The target was a leucine-rich repeat domain-containing protein from Triparma, possibly just one domain of it. Its site was a surface of loops, with a largely nonpolar patch bordered by charged side chains.

Target sequence: MRQVTKVVFLLNITKFGDCACMYAVNLVVVDIPEGITIIGGASFAGCSSLKEIKFPKSLTSIGSNSFDFCSSLEKVDLLHTNVRVLDGRAFRECTSLREMKVPDSLQEFGTDVFYNCSKLVPSDIDKKDNEAVVAYLRSIQ

Starting minibinder, 91 residues: GSISFKELVRRLEDIVRTSESYDEKERRALELFKKYPDIDIDEVIEEVKGDEGMYNAFLNLKNATDQPPERYRKALEFMIFFYVLKRVKNQ

Computed backbone of the complex, before any changes:
């Protein structure tokens, strides 16, 4: 039996903290509140049951390894956000991720953001090449 | 004998400071962890308790009773490594 848990934050917090939900293996749905501008490093790393996440319009950066090994995450929609930065390994090993929408503001990448996102792009696109992955995603959104 | 968690942290800090890329840091840290098969999570929790985010993360790991042993160990190593990355960044 899987629990569905919403994350609730206190007012006046602009950063979702480093490692805050790291290896929360029963976490299925996350709704990040408006006003959060930064998802901290490794904040959802190892959340292997996470299927659904909603991002606030205020979001500008996703920290390194934030969704590392989120193996059940299927869709990520950043189109309505102001995200400029996807830091290193942010979606590494998101092996179920098959749909991602990115905003025009996205311009900076760490290394290996999409490494082993095996369902996200055709096999002829090198998943270690962040710019190639994002160019493909923009071409189909 | 075995070394304390504090000494493991010091060795990991040296790896972080002397490695140029994240991949090199991660690779060297994984090799070091092979030398320490018996890391006491209660010692880790005591050491990190001043960092609320890391403290809660290690408590979550300790209480995850149905994790396969290999996933538990991999998570423990990554969480310690990330804690050390934070410590070096804050110095």
């Amino acid at each position: 039996m899987r629990q569905v848990t919403k994350v609730v934050f206190l007012l006046n917090i602009t950063k979702f903290g480093d490692c805050a939900c790291m290896y929360a293996v029963n976490l299925v749905v996350v709704d990040i509140p408006e006003g959060i501008t930064i998802i901290g490093g490794a904040s959802f790393a190892g959340c292997s049951s996470l299927k659904e996440i909603k991002f606030p319009k205020s979001l500008t950066s996703i920290g390194s390894n934030s969704f590392d090994f989120c193996s059940s995450l299927e869709k990520v929609d950043l189109l309505h956000t102001n995200v400029r930065v996807l830091d290193g390994r942010a979606f590494r090993e998101c092996t179920s991720l098959r749909e991602m929408k990115v905003p025009d503001s996205l311009q900076e990448f760490g290394t290996d953001v999409f490494y082993n996102c095996s369902k996200l792009v055709p096999s002829d696109i090198d998943k270690k090449d962040n710019e190639a992955v994002v160019a493909y995603l923009r071409s189909i959104q | 004998g075995s070394i304390s968690f504090k000494e493991l942290v010091r060795r990991l800090e040296d790896i972080v400071r002397t490695s140029e890329s994240y991949d090199e840091k991660e690779r060297r840290a994984l090799e070091l962890f092979k030398k320490y098969p018996d890391i006491d999570i209660d010692e880790v929790i005591e050491e990190v308790k001043g960092d609320e985010g890391m403290y809660n993360a290690f408590l979550n790991l300790k209480n995850a009773t149905d994790q396969p042993p290999e996933r538990y160990r991999k998570a423990l190593e990554f969480m310690i490594f990330f804690y050390v990355l934070k410590r070096v960044k804050n110095q």

At the start, binder helix 5 lay across target Cys19, Met22, Tyr23, Gly41 and Ala42. Helix 4 also reached Cys19, while helix 2 faced target Arg89 and Arg92. Every structure and every effect on binding here was computed, not measured. Each mutant was made from the best design so far, the current lead, and compared with it.

## Phe78→Ile

Following Phe78→Ile, the complex was predicted to be less stable. The phenylalanine, on helix 5, had rested against target Met22 and Asn65. The mutant could not be placed reliably, so no new contacts explain the loss, though a β-branched side chain may have suited this helical position poorly.

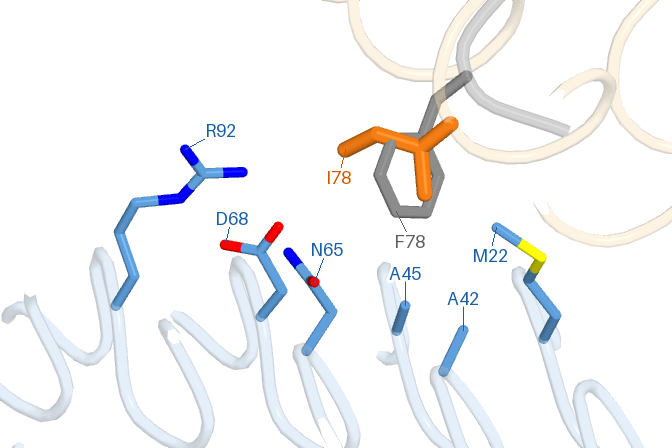
Phe78→Ile, with the old side chain gray, the new one orange, and target Met22, Ala42, Asn65 and nearby residues blue. Only one of the repeated predictions is pictured each time, with dashes for its possible hydrogen bonds; the description keeps to bonds found in a majority of the models.

## Tyr22→Trp

Tyr22→Trp was neutral for predicted binding. The tyrosine on helix 2 lay against target Arg89. The larger indole kept that contact and reached target Asn65 too, without evident benefit.

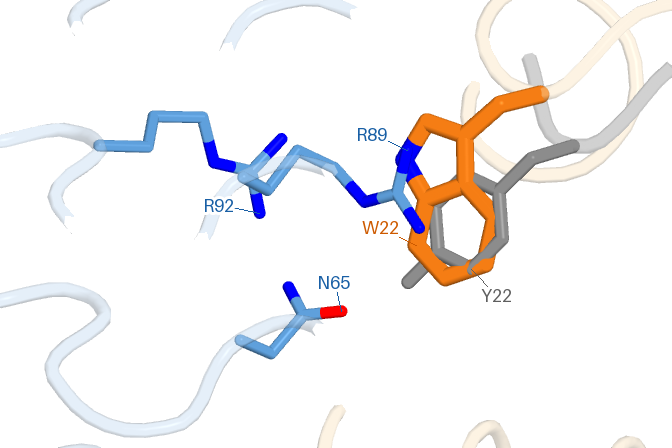
Tyr22→Trp beside target Asn65, Arg89 and Arg92.

## Phe82→Leu

Phe82→Leu greatly destabilized the modelled complex. This helix 5 ring had covered target Cys19, Gly41 and Ala42, and leucine gave no dependable binding mode. Such small residues let a flat ring approach the backbone closely, and a shorter, branched side chain probably could not cover the same surface.

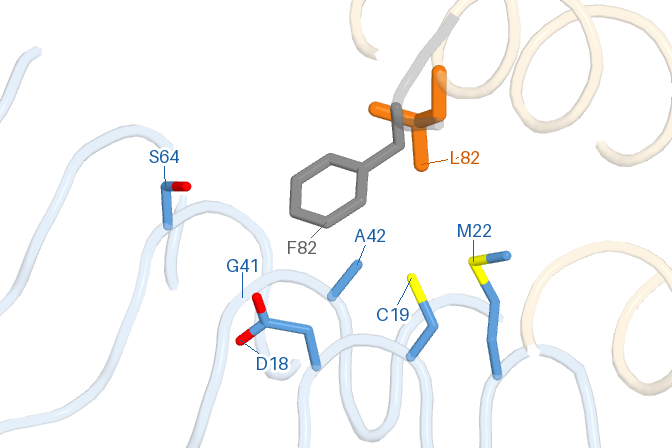
Phe82→Leu among target residues including Cys19, Gly41 and Ala42.

## Glu26→Gln

After Glu26→Gln, the binder was expected to hold on about as tightly as the current lead. Helix 2 lost a salt bridge to target Arg92, which the neutral amide only grazed, and binder Met79 left target Tyr23. The charge pair apparently contributed little.

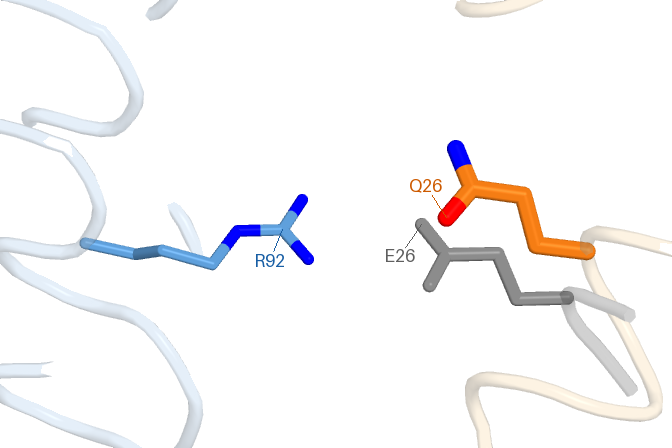
Glu26→Gln beside target Arg92.

## Lys89→Arg

Predicted binding after Lys89→Arg was essentially the same. Neither side chain at this helix 5 position made a lasting contact with the target, and the charge was conserved.

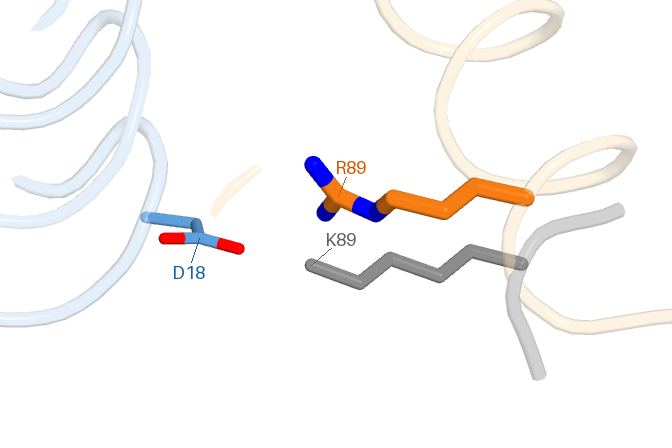
Binder Lys89→Arg, shown with target Asp18.

## Gln67→Val

The Gln67→Val mutant showed little change in computed binding. The glutamine, in a binder loop, had only brushed target Val25, and valine made no persistent contact, so its hydrophobic surface went unused.

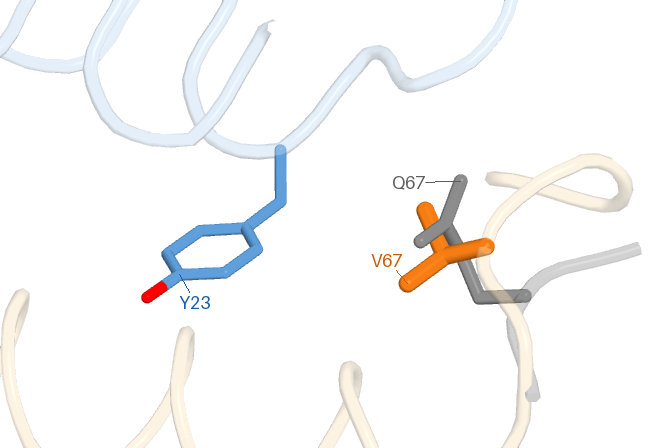
Gln67→Val near target Tyr23, with the old binder laid onto the new pose.

## Tyr22→Gln

Following Tyr22→Gln, the modelled complex was about equally stable. Glutamine lay against target Arg89 as tyrosine had. Together with the tryptophan mutant, this suggested that the contact required neither a ring nor a precise size.

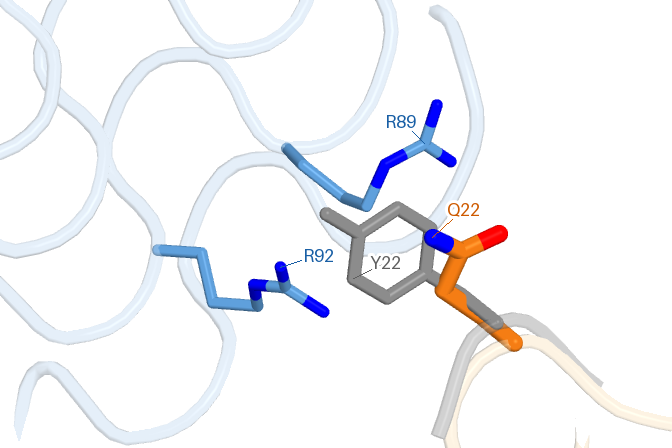
Tyr22→Gln with target Arg89 and Arg92, the old binder superimposed on the new pose.

## Ala57→Gly

The predicted effect of Ala57→Gly was neutral. Alanine on helix 4 had skimmed target Cys19 and Met22, and glycine made similarly faint contact with target Met22 and Tyr23. The methyl group seemed dispensable in this background.

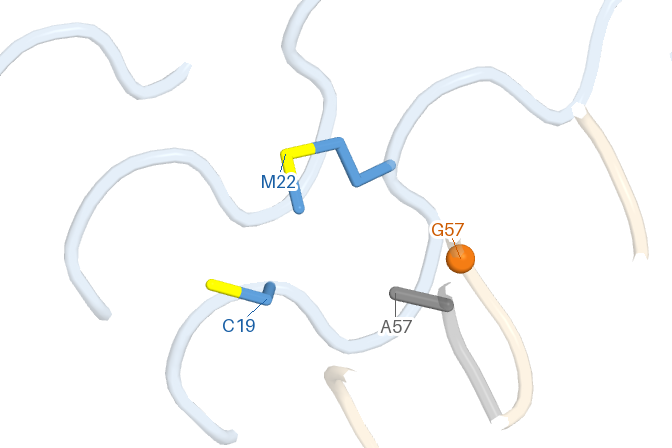
Ala57→Gly beside target Cys19 and Met22.

## Glu26→Lys

Glu26→Lys left the computed stability about unchanged. Reversing the charge broke the salt bridge to target Arg92, leaving lysine just within reach of target Phe69. The binder shifted: its Asp23 moved away from the like-charged target Asp112 and paired with Arg92, while its Tyr22 settled against Arg92 and hydrogen-bonded to target Asn65. Binder Met79 lost target Tyr23. The gains plausibly offset the losses.

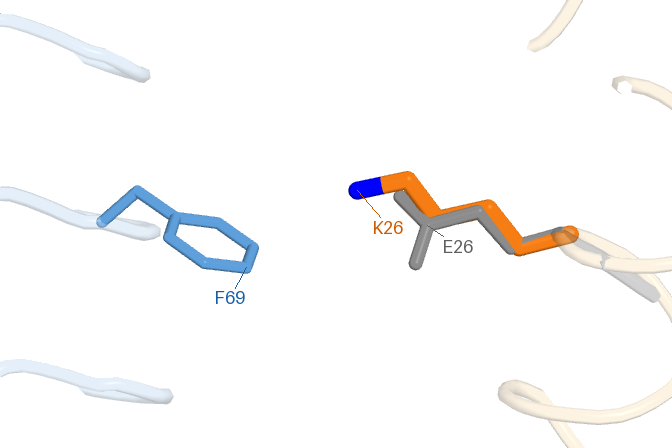
Glu26→Lys near target Phe69, with the old binder overlaid on the new pose.

## Met79→Trp

With Met79→Trp, the binder's predicted grip roughly matched the current lead's. Methionine on helix 5 had touched target Met22 and Tyr23, whereas tryptophan kept only Met22. The extra hydrophobic bulk was tolerated but brought no advantage.

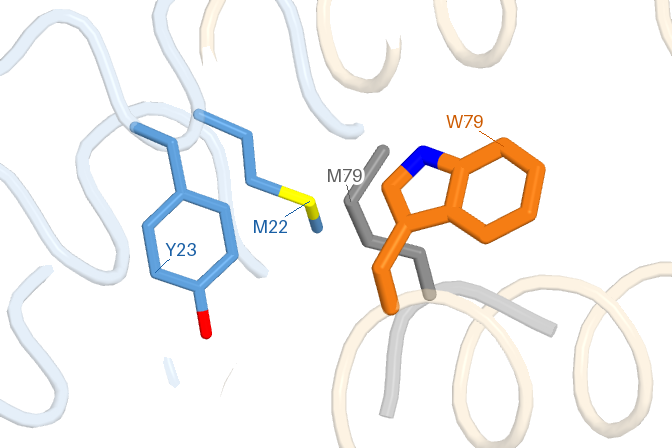
Met79→Trp beside target Met22 and Tyr23.

## Ala75→Leu

Binding after Ala75→Leu was predicted to be weaker. Alanine on helix 5 had sat against target Tyr23, and the mutant gave no trustworthy pose. Leucine may have been too large for a gap that a methyl group already filled.

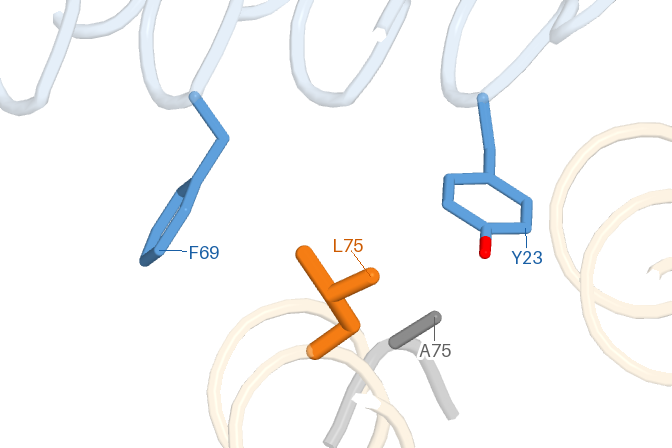
Ala75→Leu with target Tyr23 and Phe69.

## Lys86→Arg

The Lys86→Arg mutant showed much the same modelled binding. Lysine on helix 5 had leaned on target Asp18, and arginine formed a salt bridge with it. Both offer a positive charge to that acid, which may be why the exchange mattered so little.

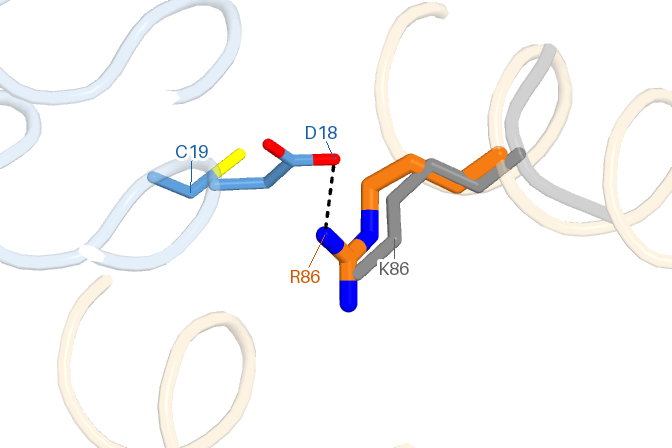
Lys86→Arg beside target Asp18 and Cys19.

## Lys74→Leu

Following Lys74→Leu, the computed complex was less stable. Lysine on helix 5 had no regular partner on the target, whereas leucine met target Phe69, and binder Tyr22 gained a hydrogen bond to target Arg89. These added contacts did not explain the result.

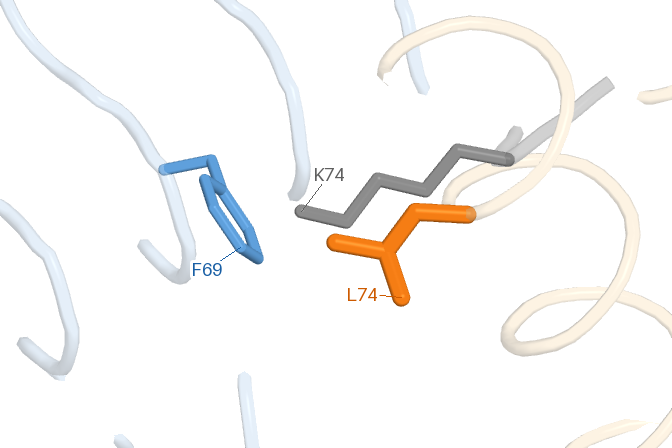
Lys74→Leu beside target Phe69.

## Gly53→Asp

Gly53→Asp was strongly favorable for predicted binding, and this mutant replaced the starting design as the current lead. Glycine on helix 4 had scarcely reached target Asp18 and Cys19. Aspartate formed a salt bridge with target Lys15, fitted against target Gly17 and Asp18, and hydrogen-bonded to the Asp18 backbone. These interactions apparently outweighed the cost of bringing two carboxylates close.

The pose also shifted, bringing binder Arg71 onto target Val25 and binder Phe82 onto target Asp18, while binder Met79 left target Tyr23.

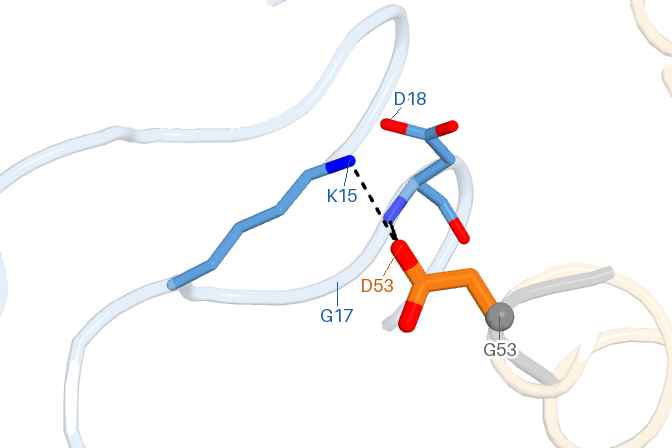
Gly53→Asp with target Lys15, Gly17 and Asp18, the old binder laid onto the new pose.

## Phe78→Gly

Phe78→Gly stabilized the modelled complex and was carried forward with Asp53. The ring had contacted target Met22, Ala42 and Asn65, whereas glycine only grazed Met22. Binder Tyr22 gained contact with target Arg92, and binder Glu26 approached the like-charged target Asp68.

Removing bulk may have let the helices seat better, a relief that isoleucine would not have offered. That substitution was made before Asp53 was present, however, so the two were not strictly comparable.

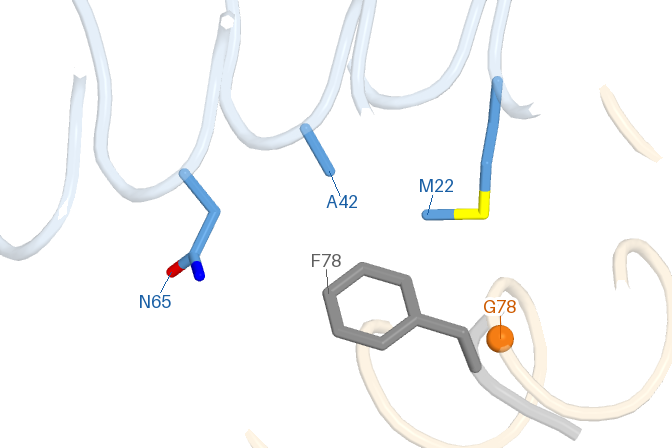
Phe78→Gly beside target Met22, Ala42 and Asn65.

## Asp53→Ala

After Asp53→Ala, the binder was predicted to hold on far more loosely than the current lead. Alanine lost the salt bridge to target Lys15 and the backbone hydrogen bond, merely brushing target Asp18 and Cys19. The pose shifted, and binder Asp23, Arg71 and Lys74 parted from target Arg92, Val25 and Tyr23, respectively. The carboxylate thus seemed to position the whole interface.

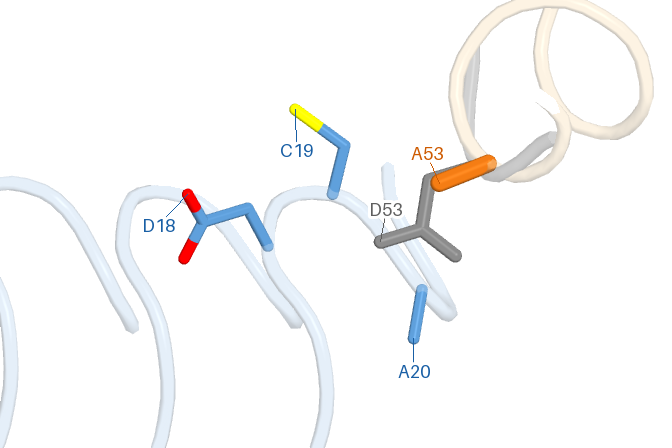
Asp53→Ala with target Asp18, Cys19 and Ala20, the old binder superimposed on the new pose.

## Met54→Arg

Computed binding after Met54→Arg was much weaker. Methionine on helix 4 had covered target Cys19, but arginine lay against target Asp18 and formed a salt bridge there. Binder Lys86 lost its own bridge to that acid, present in the current lead, and binder Phe82 lost contact with it too. Arginine probably gave up useful nonpolar packing only to compete for an occupied partner.

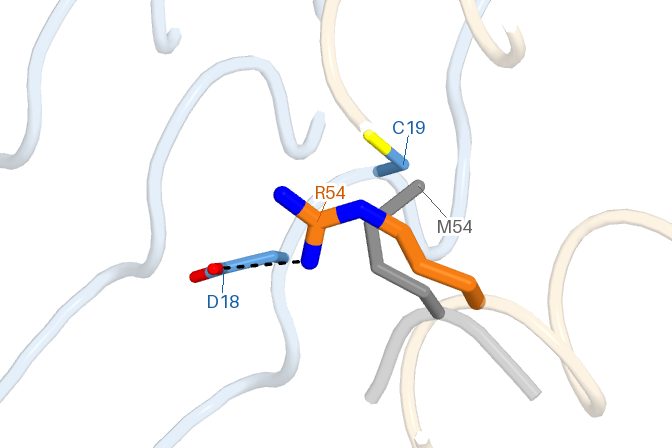
Met54→Arg beside target Asp18 and Cys19.

## Arg71→Ile

The Arg71→Ile mutant showed better predicted binding and became the current lead. Both side chains, on helix 5, rested against target Val25, so the partner had not changed. A compact hydrocarbon likely suited valine better than a long, flexible side chain whose charge needs solvation.

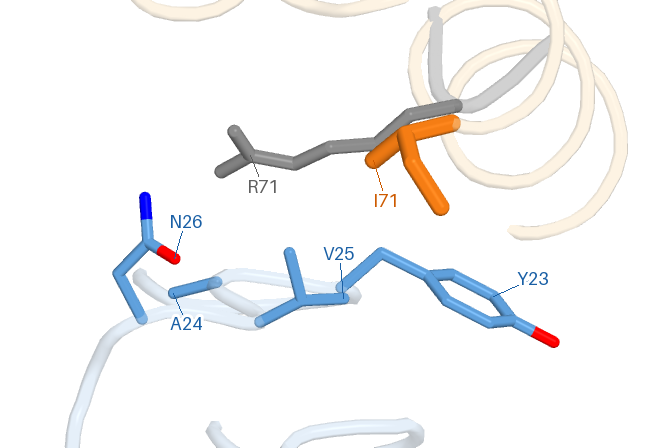
Arg71→Ile with target Tyr23, Ala24, Val25 and Asn26.

## The resulting design

The best design overall carried Gly53→Asp + Phe78→Gly + Arg71→Ile. It ranked far above the start in predicted binding, and its interface was modelled with confidence.

Final sequence: GSISFKELVRRLEDIVRTSESYDEKERRALELFKKYPDIDIDEVIEEVKGDEDMYNAFLNLKNATDQPPEIYRKALEGMIFFYVLKRVKNQ

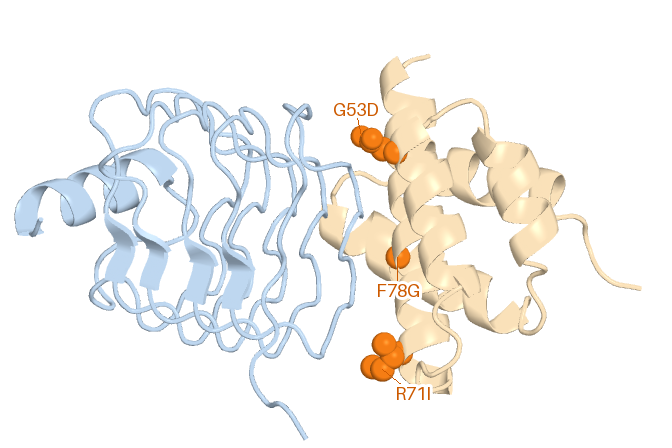
The whole final complex, with the target pale blue, the binder pale orange and the side chains that differ from the start as orange spheres.

## What this target wants from a binder

The predictions favored two main anchors. One was an aspartate at binder position 53, engaging target Lys15 and the backbone of target Asp18. The other was an aromatic ring at binder position 82, spread over target Cys19, Gly41 and Ala42. Around these, they favored nonpolar binder residues of the appropriate size: Met54 on target Cys19, a small Ala75 against target Tyr23, Ile71 on target Val25 and, at least alongside Asp53, glycine at 78.

Other binder positions were more forgiving when tested in the starting design. Position 86 accepted either lysine or arginine opposite target Asp18, and 79 accepted methionine or tryptophan against target Met22. Positions 22 and 26, facing the target's arginines, tolerated every substitution tried.

The predictions argued against removing the carboxylate at 53, trading the ring at 82 for leucine, or placing arginine at 54, and less severely against leucine at 74 or 75 and isoleucine at 78. An added contact or salt bridge was not enough by itself, and its worth seemed to depend on what it displaced and how the rest of the binder settled.